# Side-chain edits to a minibinder against a bacterial anti-sigma factor antagonist

The target was a bacterial anti-sigma factor antagonist, possibly a single domain of the full protein, and the binder was a helical minibinder of 63 residues.

Target sequence: MEMKPRMVGNVAVLAITGRLDANTVPPVQQWLEQATGAPGARVLVDLSETTFVDSTALATLVSALKRCQQGQGEFALCGLRRPVLMIFELTRLDKAFTIFVDADHALSVLNA

Starting binder: SPVLTPEILDIIAIDGDDLKAAYQRMSDEEIGREFPLLFKLIDALRRGEVTPEEVRAARAAYQ

The site was mostly helical. It combined nonpolar target residues, including L58, A59, V62, I87, L90, L93 and A96, with polar and charged ones such as S55, S63, K66, E89 and K95. Loops contributed F52, V53, D54, R92 and T98.

All structures and binding changes described here came from computation, and none was measured. Each edit was made on the best design so far and compared with it.

## L45Y

With L45Y, in binder helix 3, the design ranked far lower than the start. L45 had rested against target L90, a pairing of two aliphatic side chains. The tyrosine design could not be placed on the target with confidence, so its contacts were uncertain. A larger ring with a polar hydroxyl may not have fitted there. Leucine stayed.

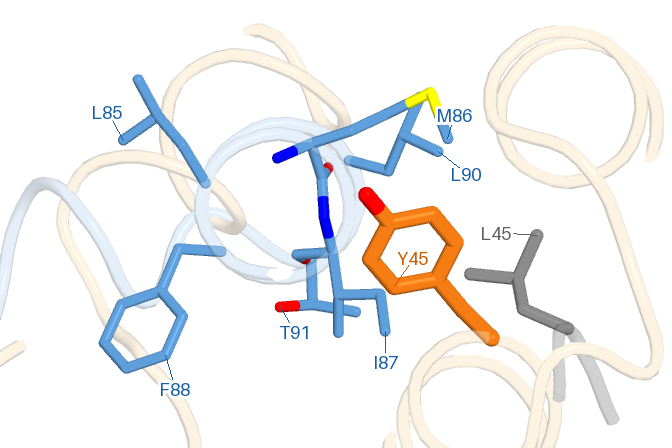
L45Y laid onto the earlier pose near target I87, L90 and T91, with the old side chain gray, the new one orange and target residues blue. Here and below, any dashes link polar atoms that lie close in one sampled model; the discussion ignores those that don't recur across predictions.

## F35M

F35M, also in helix 3, was predicted to strengthen binding. The phenylalanine had lain against target V62 and L93, whereas methionine reached S55, L58 and A59. Its flexible chain may have followed this surface better than a rigid ring. In binder helix 2, L19 and K20 gained contact with target A96, while L19 and Y23 left target K95. The edit was carried forward.

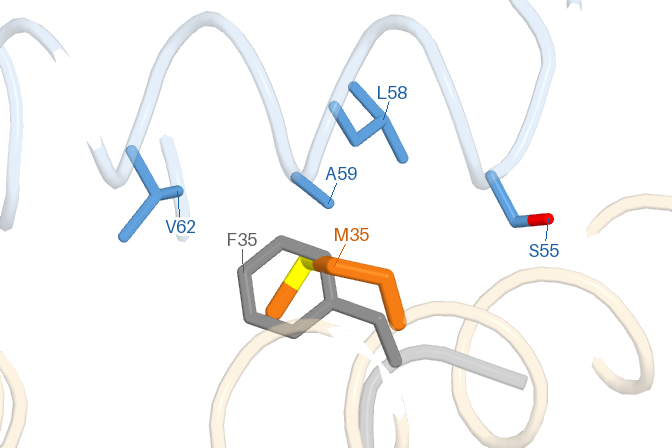
F35M beside target S55, L58, A59 and V62, with the old binder laid onto the new pose.

## K20I

The K20I design scored below the best design so far. From helix 2, lysine had packed against target A96, but isoleucine only grazed A96 and Q69. Lysine's long hydrocarbon stem can serve as a packing surface, and a shorter side chain branched at its beta carbon probably supplied it less well. The edit was dropped.

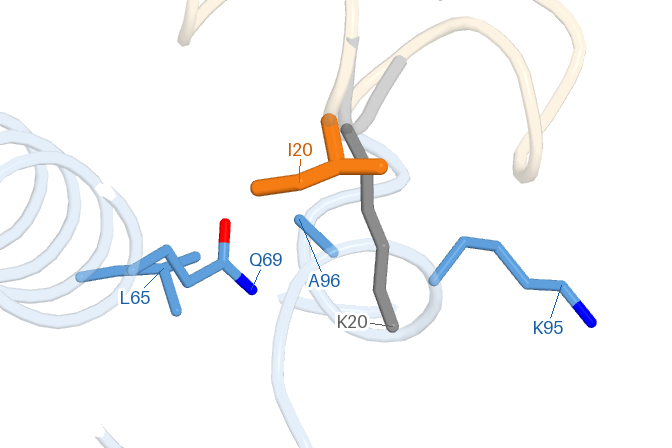
K20I with target L65, Q69, K95 and A96.

## D28K

Reversing a charge in helix 3 with D28K was computed to be unfavorable. The aspartate had formed a hydrogen bond with target S63 and a salt bridge with target K66. Lysine found no lasting partner, and its positive charge was presumably unwelcome near K66. Binder L19 and Y23 also lost some packing, and D28 was retained.

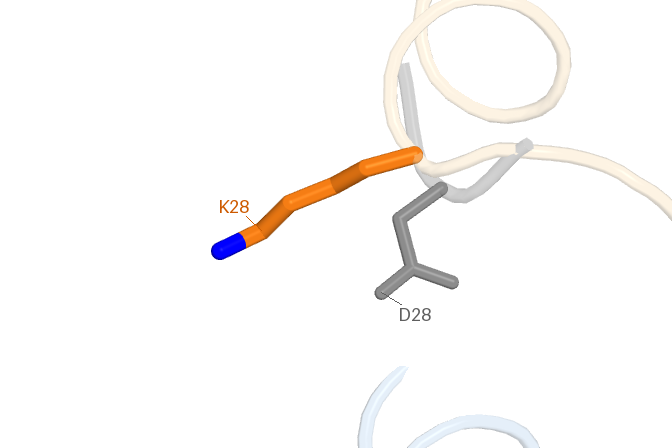
D28K with the old binder laid onto the new pose and no target residue near enough to draw.

## L19V

Shortening a helix 2 side chain with L19V gave a design that ranked higher. Leucine had contacted target R92 and A96, and valine sat against K95 and A96. The smaller residue may have let this helix settle differently: binder K20 gained a hydrogen bond to target T98, and binder Y23 and Q24 gained backbone hydrogen bonds to target K66. Although binder D28 lost its bonds to target S63 and K66, this became the best design so far.

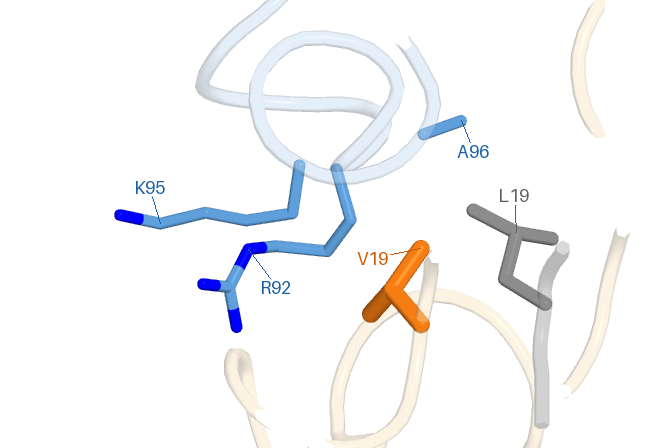
L19V next to target R92, K95 and A96.

## R59Y

R59Y, in helix 4, was predicted to weaken binding greatly. Arginine had made a salt bridge with target E89, donated a hydrogen bond to its backbone and leaned on target R92 despite their like charges. Tyrosine kept no stable contact, and the binder shifted on the target, with binder I12 losing target T91. A neutral ring apparently could not replace arginine's charge and reach, so R59 stayed.

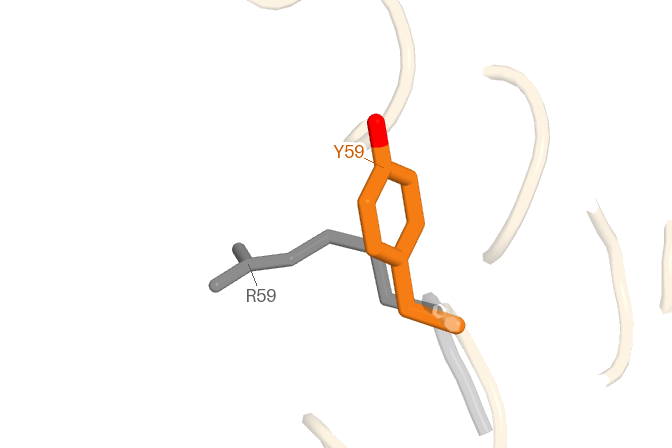
R59Y with the old binder superimposed on the new pose and no target residue within drawing range.

## I11D

Placing an acid in helix 1 with I11D was predicted to be harmful. Isoleucine had only brushed target R92, and aspartate held no persistent contact. The pose moved, bringing binder D10 into a salt bridge with target R92 but separating binder I12 from target T91 and binder V19 from target A96. The cost probably lay in this wider rearrangement, and the edit was discarded.

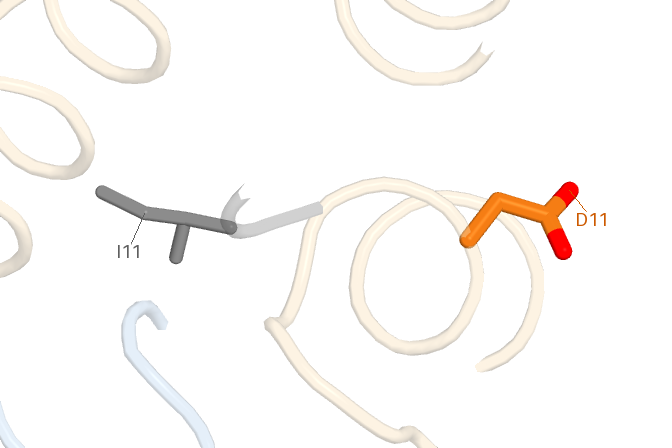
I11D with the old binder laid onto the new pose, without any target residue close enough to show.

## R59Q

R59Q scored below the best design so far. Glutamine made a hydrogen bond to the backbone of target L90, but gave up arginine's interactions with E89 and its packing against R92. The penalty was smaller than with tyrosine, which suggested that a flexible hydrogen-bond donor could do part of the job while positive charge still mattered. Arginine was kept.

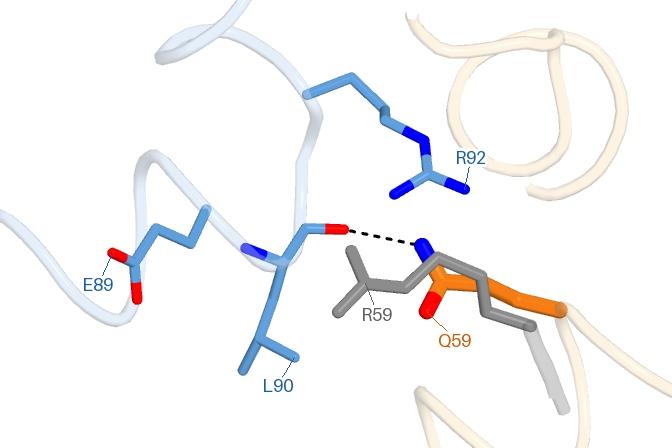
R59Q alongside target E89, L90 and R92.

## F39G

Removing a helix 3 side chain with F39G made the design rank far higher. Phenylalanine had pressed against target S55 and A59, while glycine made only faint contact with S55. Elsewhere, binder K20 regained target A96, binder Q24 met target Q69, and binder M35 lost target V62.

These modest changes did not explain so large a gain, especially as glycine usually destabilizes helices. One possibility was that the ring had crowded the target helix around S55. The edit was carried forward with F35M and L19V.

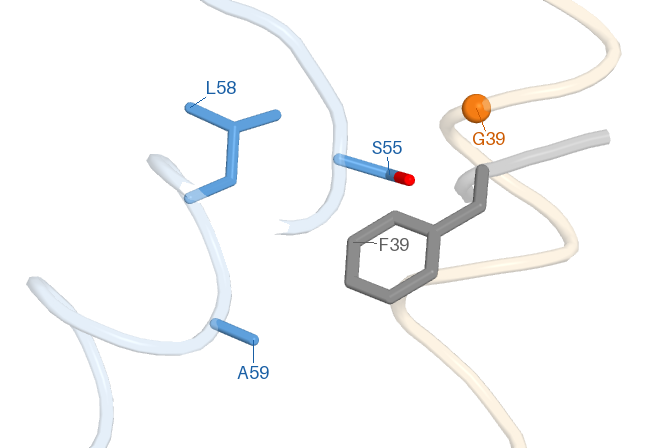
F39G facing target S55, L58 and A59.

## V19D

V19D was computed to be unfavorable. Aspartate formed a salt bridge with target R92 and stayed against K95, but lost valine's contact with A96. Binder Y23 also parted from target V62. The nearby positive charges may not have repaid the cost of drawing a carboxylate out of water and losing nonpolar packing. Valine remained the preferred residue over both leucine and aspartate.

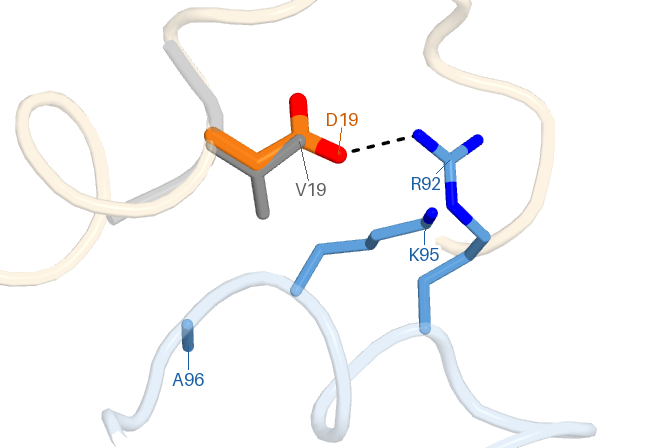
V19D among target R92, K95 and A96.

## I31Y

The helix 3 edit I31Y left the ranking about the same. Isoleucine had touched target A59, V62 and K66. Tyrosine kept A59 and V62, exchanged K66 for S63 and added a hydrogen bond to the A59 backbone. The position evidently had room for a ring, but the extra bond brought no net predicted benefit, so I31 was retained.

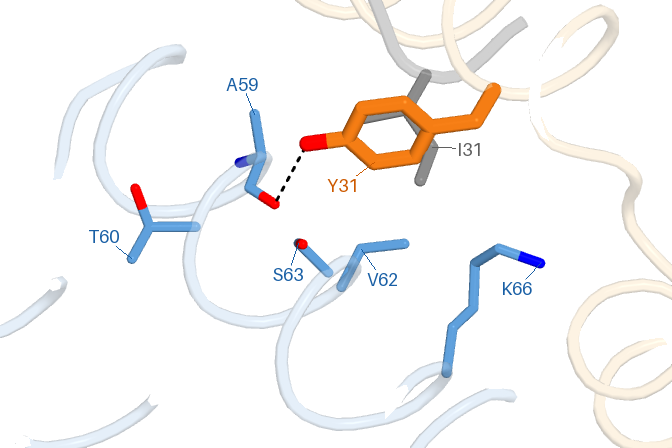
I31Y against target A59, V62, S63 and K66.

## I14Q

I14Q, in the loop after helix 1, was predicted to be harmless but no improvement. Both residues made a backbone hydrogen bond with target R92. A main-chain interaction can survive a change from a nonpolar to a polar side chain, which probably explained the tolerance. The best design so far kept isoleucine.

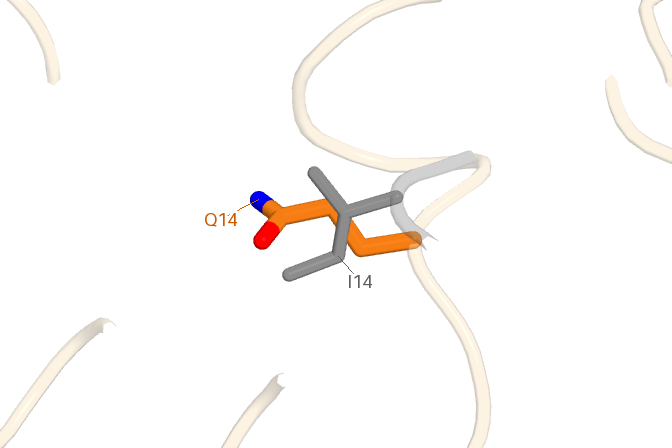
I14Q, with no target residue close enough to be drawn.

## K20I with V19 and G39 present

Tried on the updated binder, K20I again ranked lower. This time isoleucine preserved the packing against target A96, but it could not make lysine's hydrogen bond to target T98. That bond was unlikely to be the whole explanation, since the same edit had been unfavorable before it formed. Isoleucine's shape remained a plausible common cause, and lysine stayed.

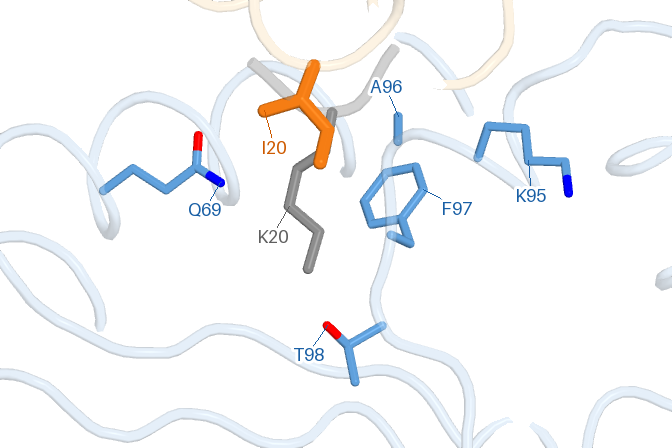
K20I near target Q69, K95, A96 and T98.

## Q63R

At the binder's C-terminus, Q63R scored about level with the best design so far. Neither glutamine nor arginine engaged the target consistently, so the added charge appeared to have little to act on. The edit was not adopted.

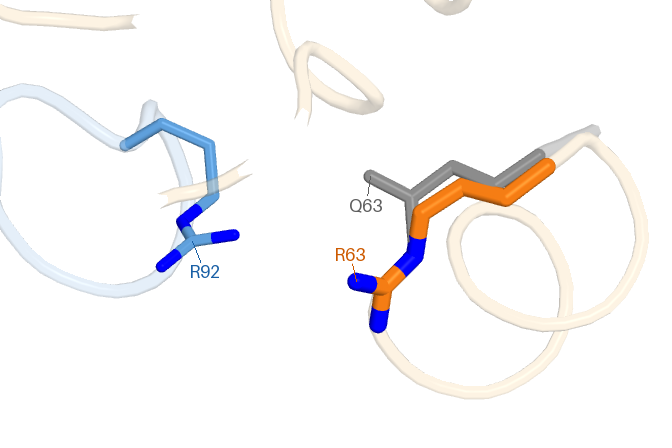
Q63R shown with target R92.

## P36E

P36E, in helix 3, was predicted to be helpful. Proline and glutamate both only skimmed target S55, so direct contact did not account for the result. Replacing proline restores a backbone amide hydrogen and may have eased the helix into a better shape. Binder M35 gained packing on target S55, binder D28 a hydrogen bond to target S63, and binder Q24 contact with target K66, while binder K20 lost its bond to target T98. The edit was carried forward.

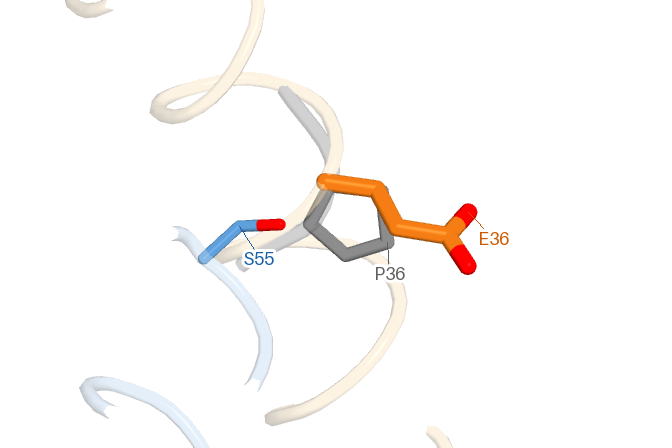
P36E beside target S55.

## R46N

With R46N, further along helix 3, the design scored far below the best design so far. Arginine had lain against target F52 and donated a hydrogen bond to the backbone of V53. Asparagine kept the F52 contact but lost the bond, probably because it was too short. At the other end of the helix, binder D28 lost its bonds to target S63 and K66, suggesting that R46 helped to position the whole segment. Arginine was retained.

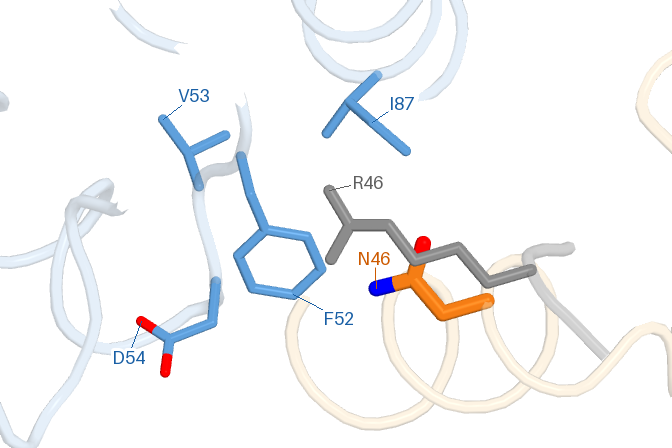
R46N with target F52, V53, D54 and I87.

## K20L

K20L was computed to be roughly neutral. Leucine packed against target L65 in place of lysine's contact with A96, and binder Q24 lost its packing against target K66 and Q69. Positive charge therefore seemed dispensable here, at least in this background. Leucine and lysine both lack isoleucine's beta branch and sit comfortably in helices, which could explain the pattern at this position. The edit was not carried forward.

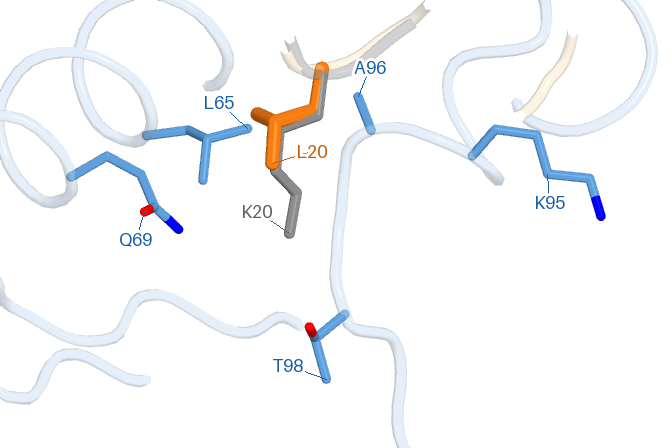
K20L near target L65, Q69, K95, A96 and T98.

## The overall best design

The best design combined L19V, F35M, P36E and F39G. It ranked far higher than the start, and its interface was predicted with confidence.

Final binder: SPVLTPEILDIIAIDGDDVKAAYQRMSDEEIGREMELLGKLIDALRRGEVTPEEVRAARAAYQ

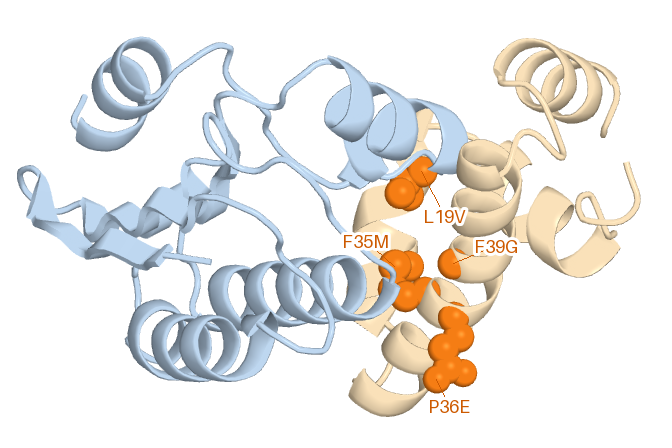
The whole final complex, with the target pale blue, the binder pale orange and side chains that differ from the start as orange spheres.

## What this target wants from a binder

The predictions favored a nonpolar core held by polar contacts. Binder Y23, I31 and M35 together covered target L58, A59, V62 and L93. Binder I12, L38 and I42 met target T91, while binder L45, P52, V55 and R56 gathered around target L90. Most of these positions were never edited, so their roles rested on the modelled structure alone. Among those edited, position 35 favored methionine over phenylalanine, position 45 strongly favored leucine over tyrosine, and position 31 accepted isoleucine or tyrosine.

The favored polar residues on the binder were long arginines at 46 and 59, reaching the target's V53 backbone and E89 respectively, and an acid at 28 facing target S63 and K66. The predictions also preferred a small nonpolar valine at binder position 19, lysine or leucine at 20, glutamate over proline at 36 and, by a large margin, glycine over phenylalanine at 39. Positions 14 and 63 tolerated the edits tried.

The choices to avoid on the binder, by these predictions, were aromatic bulk at 39 or 45, loss of the arginine at 46 or 59, charge reversal at 28, isoleucine at 20, and aspartate at 11 or 19.